# Nanobody variants against the GDSL esterase/lipase EXL1

The surface this nanobody covers on EXL1, a GDSL esterase/lipase from the PACMAD clade of grasses, is built mostly from helices, with a few loop residues alongside. It mixes charged, polar and hydrophobic side chains.

Target sequence, possibly one domain of the protein: MPPVGCVPSQRTLGGGLATRACEPKRNEVALLYNARAQELIAAFNNNNSDVLVVFLDIYSILDDLMERGEEYGFSETTRGCCGTGTIEVTGLCDSRFVSVCDDVSQHVFFDSYHPTERAYRIIVNDIFLNYGHVLFS

Starting nanobody: EVQLVESGGGLVQAGGSLRLSCAASGFTVSRYKMYWYRQAPGKQRVVVASIRNNGVTAQSNSVKGRFTISRDNAKNTVYLQMNSLKPEDTAVYYCARPNLRTVEKDIHWGQGTQVTVSS

Co-folded model of the target and the binder:
Amino acid sequence: MPPVGCVPSQRTLGGGLATRACEPKRNEVALLYNARAQELIAAFNNNNSDVLVVFLDIYSILDDLMERGEEYGFSETTRGCCGTGTIEVTGLCDSRFVSVCDDVSQHVFFDSYHPTERAYRIIVNDIFLNYGHVLFS
Amino acid sequence: EVQLVESGGGLVQAGGSLRLSCAASGFTVSRYKMYWYRQAPGKQRVVVASIRNNGVTAQSNSVKGRFTISRDNAKNTVYLQMNSLKPEDTAVYYCARPNLRTVEKDIHWGQGTQVTVSS
């Protein structure tokens, strides 16, 4: 489970329009979920020797993209590209009514919830570096 | 300039242990996700262990419970403790740091260290 308290819409609820601090309760739930999921996966794998379930640590990579965005080549990590970047969702992103940023690749998020294509590419590549051998061999 | 220098490889009997070291320069290891890869003869280079900047570690299933990745931030060094070695672990072991912007394309590799496990 990703750090959902840090997506742009949850930052609007947390720190607000100016400070953009994460909503902390959503991240506490995500961390608890991830800990429980890892326990269940370990138990399942121990009891089912011919099947392998792998826990994908999406939390850590998305958290790093937001915390160290500039090192990844992002200039905007707390607001989406669509509209104000604080509340908009993809279905509301109509260029006739809502502006779109000049360079989508500079944003971690396209709207208030969804990562951009470039952010997804980094996430998927990190998953393949860590788990590709296990998942596809 | 980013440099990674592996050491600690050698010949060891099955069931034995080795500790590999990766001395890094030109960057701070604790700020990057660091990997150990290995390449067996005639095989592709594959990940065996990783350590994220937040300290979370992962291991491939083939080495789970036997290999432990760690780091010493004061020495800017990453380690791979390899226990209960098997002949199947025979490979060149590489320390790696991915490039944050390009991830796969510009991985920084060390020169590698040979590990040979005899039966």

All the structures and binding outcomes here are computed by a model, and none has been measured. Residues are numbered sequentially along each chain, without an antibody numbering scheme. Each candidate is made from, and compared with, the current lead, meaning the best design so far. Edits are always to the binder.

1. Q: The starting nanobody cannot be placed reliably on the target, so K33 in CDR1 and E104 in CDR3 have no assigned partners. What does K33D + E104D do? A: It brings a predicted gain and becomes the current lead. D104 packs against target N125 and hydrogen-bonds to it, while D33 sits near the like charge of target D126. The new bond may outweigh that repulsion, but neither edit is tested alone.

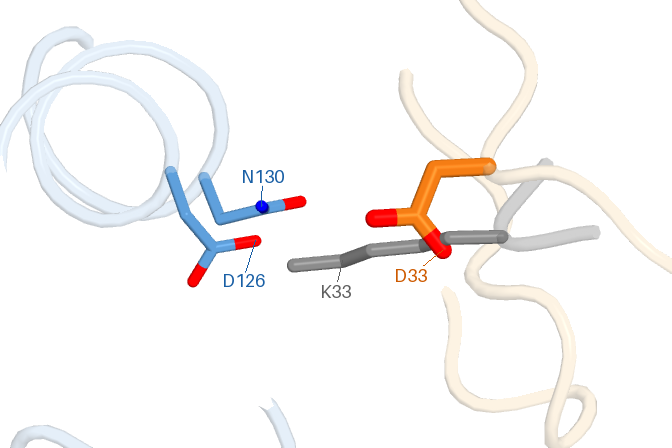
K33D is shown with the old side chain in gray, the new one in orange, and target D126 and N130 in blue. Dashes in these pictures mark polar contacts in a single prediction; the text counts only contacts that most of the models share.

2. Q: Binder R31 in CDR1 forms a salt bridge with target E71 and a backbone hydrogen bond to the like-charged target R68. Binder D104 bonds to target N125. How does R31Y + D104L fare? A: The predicted loss is large, and the current lead stays. No dependable binding position emerges, perhaps because tyrosine cannot make the salt bridge and leucine's side chain cannot hydrogen-bond.

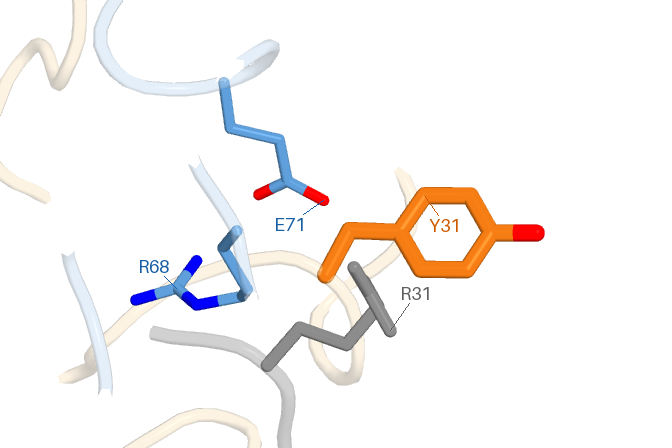
R31Y is shown with target R68 and E71.

3. Q: Binder D33 lies near target D126, and K105 in CDR3 near target R121, both pairings of like charges. What follows from D33K + K105I? A: This candidate is expected to be a stronger binder, and both edits are kept. The restored K33 forms a salt bridge with target D126 and a hydrogen bond to N130, while I105 rests against target N125, F128 and L129. Elsewhere, binder Y37 and R52 gain bonds to the target backbone as some packing shifts. Trading two repulsions for favorable contacts probably explains the result.

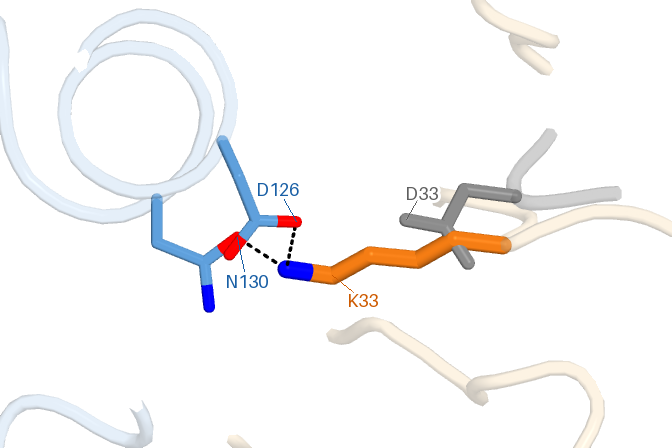
D33K appears beside target D126 and N130.

4. Q: In CDR3, P98 only grazes target L129, and D104 now forms a salt bridge with target R121. What happens with P98Q + D104F? A: A large loss is predicted, so neither edit is kept. The model cannot settle on a complex. Removing proline may loosen the loop, and phenylalanine gives up the charge pairing; either could be responsible.

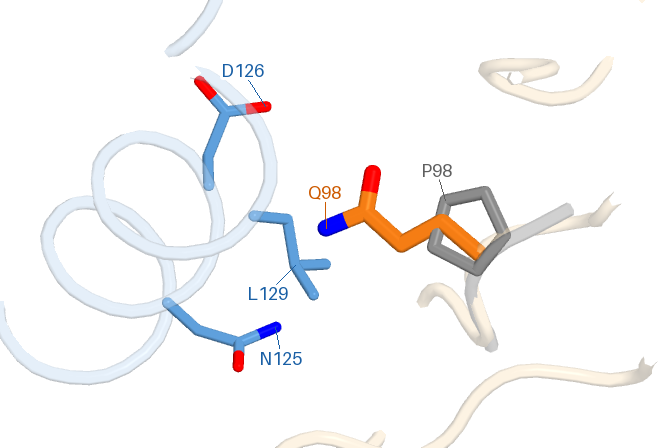
P98Q is drawn with target N125, D126 and L129.

5. Q: V56 in CDR2 lightly brushes target D57 and S60, while L100 in CDR3 packs against target E71 and Y72. How does V56Y + L100W compare? A: It is expected to be a much weaker binder and is set aside. Its placement on the target is uncertain. Two bulky rings may need more room than this surface offers, though their effects cannot be separated.

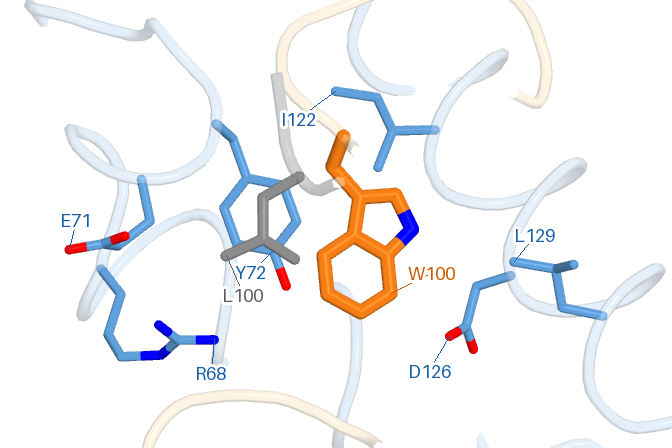
L100W is shown among target residues including R68, E71 and Y72.

6. Q: R52 in CDR2 forms salt bridges with target D57 and D126, bonds to the D57 backbone and packs against D57 and S60. V103 in CDR3 lies against target R118 and R121, its backbone bonding to target N125. What does R52H + V103Q give? A: A large predicted loss leaves the current lead in place. No reliable arrangement is found. Histidine, shorter and mostly neutral, probably cannot bridge both acids, and glutamine may pack less neatly than valine.

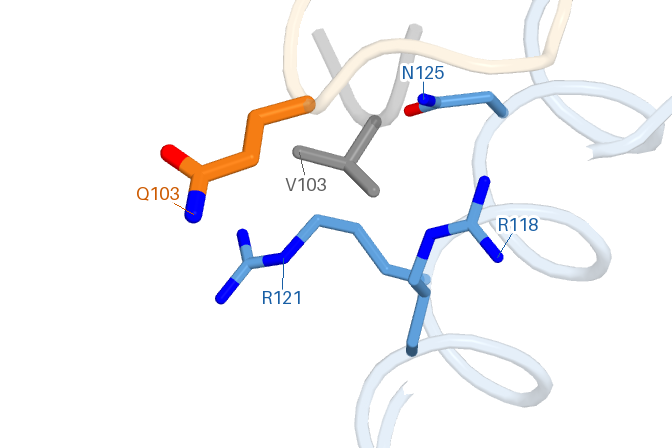
V103Q appears with target R118, R121 and N125.

7. Q: In CDR2, N53 hydrogen-bonds to target D64, and A58 just reaches target N130. What is the effect of N53R + A58N? A: The candidate is expected to bind far more weakly and is dropped. It has no well-defined position on the target. Arginine might seem suited to an aspartate partner, but its length could spoil the close fit. The second edit may also contribute.

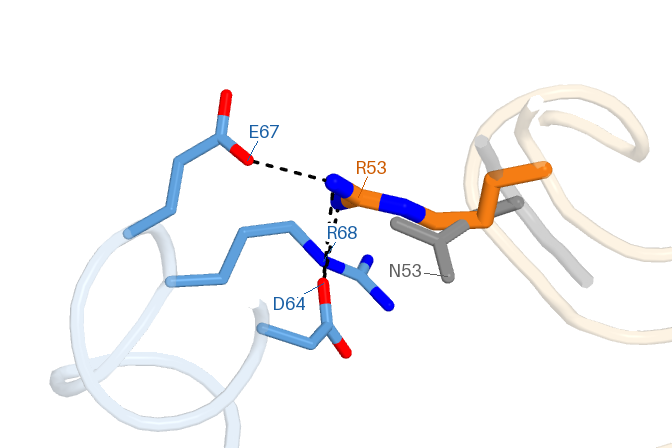
N53R is drawn with target D64, E67 and R68.

8. Q: Binder R52 links target D57 and D126 and leans on target S60. What does R52Y do alone? A: It produces a large predicted loss, and arginine stays. The complex can no longer be modelled with confidence. Tyrosine can pack and hydrogen-bond but carries no positive charge, which suggests that pairing with the two acids is central to this position.

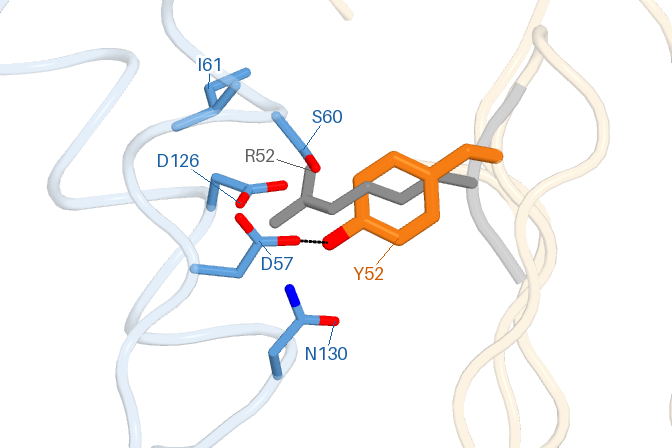
R52Y is shown with target D57, S60, I61, D126 and N130.

9. Q: Binder K33 pairs with target D126 and bonds to target N130, which binder A58 scarcely contacts. How does K33D + A58N turn out? A: The result is a predicted loss, and the current lead holds. D33 again faces the negative charge of target D126, N58 only skims target Y131, and binder N54 loses its bond to target S60. Charge reversal is the likeliest cause, hinting that candidate 1 advanced despite K33D.

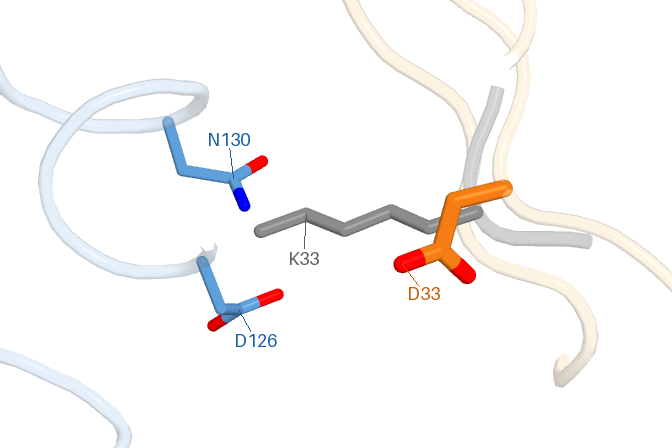
K33D appears with target D126 and N130.

10. Q: Binder R52 bridges target D57 and D126, and binder L100 sits against target E71 and Y72. What comes of R52D + L100Y? A: A much weaker binder is expected, so the edits are discarded. No trustworthy complex results. Placing an aspartate between two target acids probably turns attraction into repulsion, and the larger tyrosine may add a cost of its own.

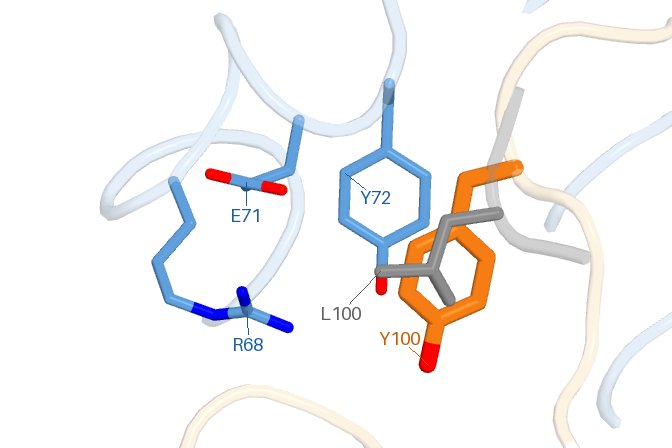
L100Y is drawn beside target R68, E71 and Y72.

11. Q: In CDR3, T102 has no lasting target contact, while D104 pairs with target R121. What does T102S + D104E change? A: It yields a predicted gain and becomes the current lead. S102 lightly touches target I122 and N125, the restored E104 lightly touches target R121 and N125, and binder R101 gains packing against target Y72. These modest contacts do not clearly explain the gain, although the loop may sit more comfortably.

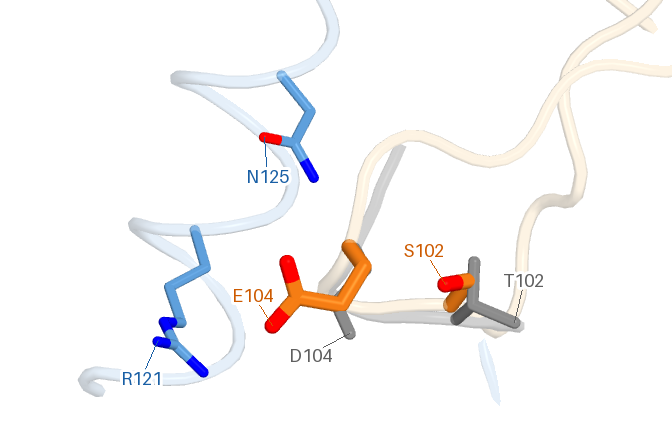
T102S + D104E is shown with target R121 and N125.

12. Q: With CDR3 altered, binder R52 still engages target D57, S60 and D126. How does R52Y fare in this setting? A: Once more the predicted loss is large, and the edit is rejected. The nanobody lacks a convincing placement, so the revised CDR3 apparently cannot make up for the missing salt bridges.

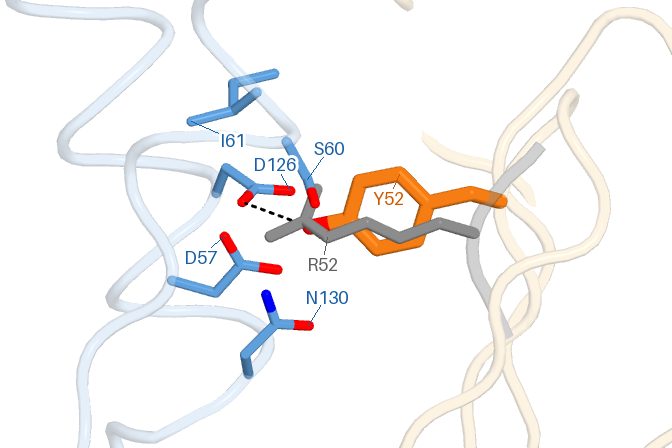
R52Y appears among target residues including D57, S60 and D126.

13. Q: Binder L100 rests against target E71 and Y72. What is the outcome of L100D? A: Predicted binding is essentially unchanged, and the current lead keeps leucine. D100 still packs against target Y72 and adds a salt bridge with target R68. Other contacts shift: binder K33 bonds to target Y72 instead of N130, and binder Y37 loses its bond to the target backbone. The gains and losses seem to cancel.

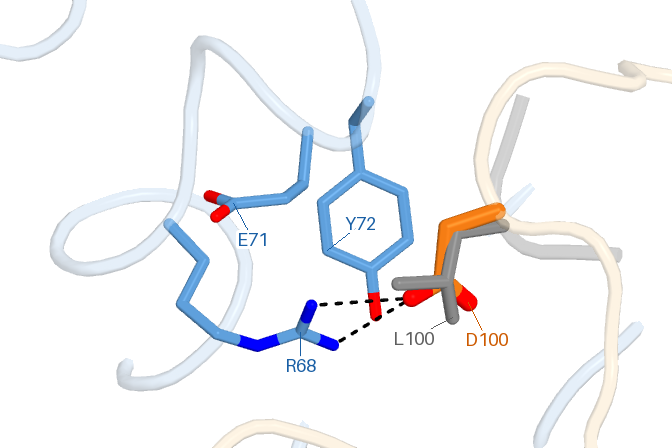
L100D is drawn with target R68, E71 and Y72.

14. Q: Y35 in CDR1 packs against target L129 and hydrogen-bonds to target N130. What does Y35I do? A: The candidate is expected to be a stronger binder and takes over as the current lead. I35 keeps the packing and gives up the hydrogen bond. Meanwhile, binder K33 gains a bond to the backbone of target D126, and binder P98 packs against target L129. A smaller aliphatic side chain may let its neighbors settle closer to the helix.

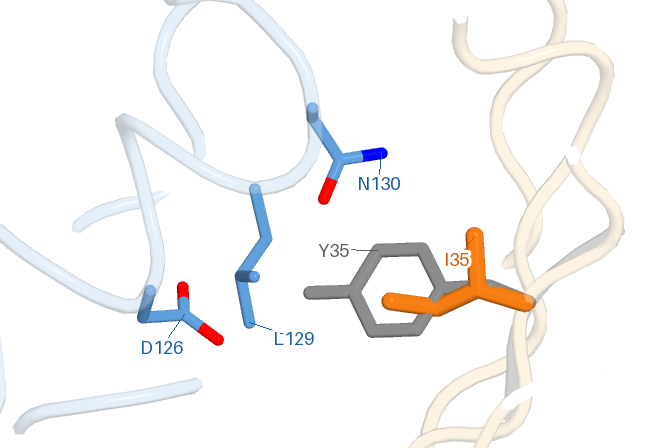
Y35I is shown beside target D126, L129 and N130.

15. Q: Binder I35 lies against target L129. How does I35F compare? A: It incurs a large predicted loss, so isoleucine remains. F35 packs against both target L129 and N130, so the contacts alone do not explain the drop. One possibility is that phenylalanine restores the bulk of tyrosine without its compensating hydrogen bond.

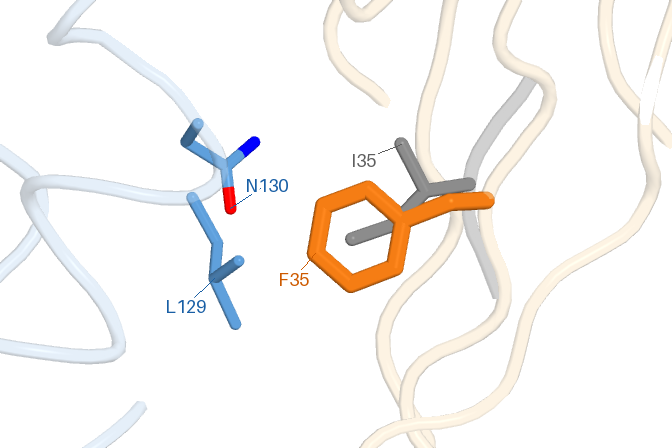
I35F appears with target L129 and N130.

16. Q: Binder K33 holds target D126 through a salt bridge and a bond to its backbone, and also bonds to target N130. Binder A58 grazes target N130 and Y131. What results from K33D + A58L? A: This is expected to be a far weaker binder and is not carried forward. L58 packs against target Y131 and V134, and D33 still bonds to target N130, but it faces the like charge of target D126. Framework contacts also rearrange. Repulsion plausibly outweighs the added packing, although the edits are not separated here.

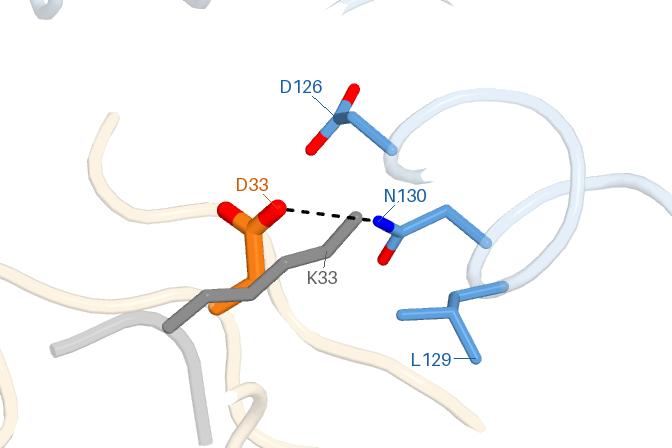
K33D is drawn with target D126, L129 and N130.

17. Q: Binder K33 offers target D126 both a positive charge and a hydrogen bond, and also reaches target N130. What does K33N do alone? A: A large loss is predicted, and lysine is retained. N33 hydrogen-bonds to target D126 but makes no salt bridge, and binder R52 loses its bond to the backbone of target D57. Since even a neutral replacement is costly, lysine's charge and reach both seem useful.

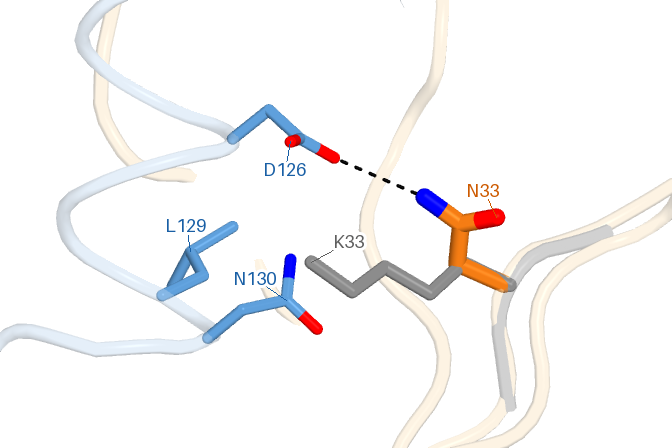
K33N is shown with target D126, L129 and N130.

18. Q: In CDR2, N53 bonds to target D64, and V56 makes only glancing contact with target D57 and S60. How does N53D + V56A fare? A: The predicted loss is large, and the current lead stands. The model finds no secure placement. Aspartate probably replaces a hydrogen-bond donor with a charge that repels target D64, though trimming the valine may matter too.

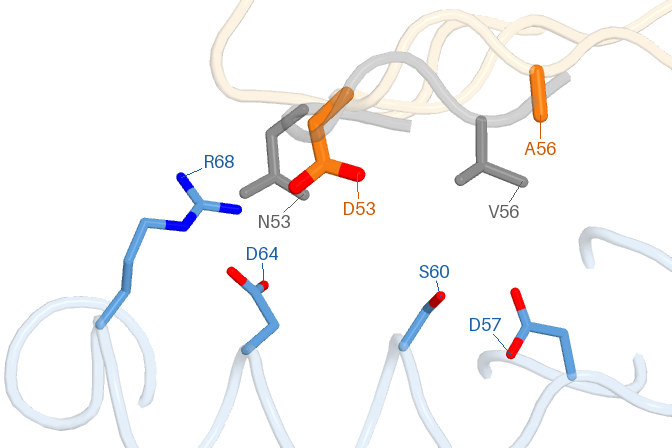
N53D + V56A appears with target D57, S60, D64 and R68.

The best design overall is candidate 14, which differs from the start by Y35I + T102S + K105I. It is expected to be a much stronger binder than the starting nanobody, and its interface is predicted with moderate confidence.

Final sequence: EVQLVESGGGLVQAGGSLRLSCAASGFTVSRYKMIWYRQAPGKQRVVVASIRNNGVTAQSNSVKGRFTISRDNAKNTVYLQMNSLKPEDTAVYYCARPNLRSVEIDIHWGQGTQVTVSS

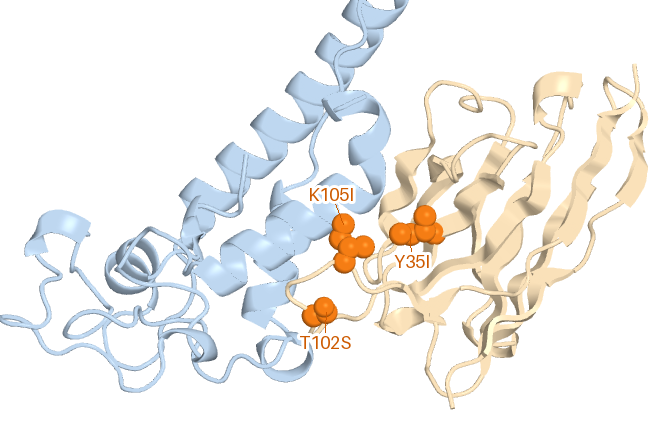
The whole final complex is shown with the target in pale blue, the binder in pale orange, and side chains that differ from the start as orange spheres.

Above all, the predictions favor long, positively charged side chains facing the target's acids: binder K33 at target D126, and binder R52 between target D57 and D126. Single edits support both choices. In the final model, binder R31 also pairs with target E71, binder E104 pairs with target R121, and the neutral binder N53 and N54 hydrogen-bond to target D64 and S60, respectively.

Along the helix bearing target N125, F128 and L129, the predictions favor aliphatic packing, supplied by binder I35, P98, I105 and I107. Binder position 100 is more permissive, accepting leucine or aspartate about equally.

The predictions argue against losing the positive charge at binder position 33 or 52, and against an aromatic ring at 35, especially phenylalanine. Aromatics at 100, hydrophobic residues at 104 and charged residues at 53 also look best avoided, though that evidence comes only from paired edits.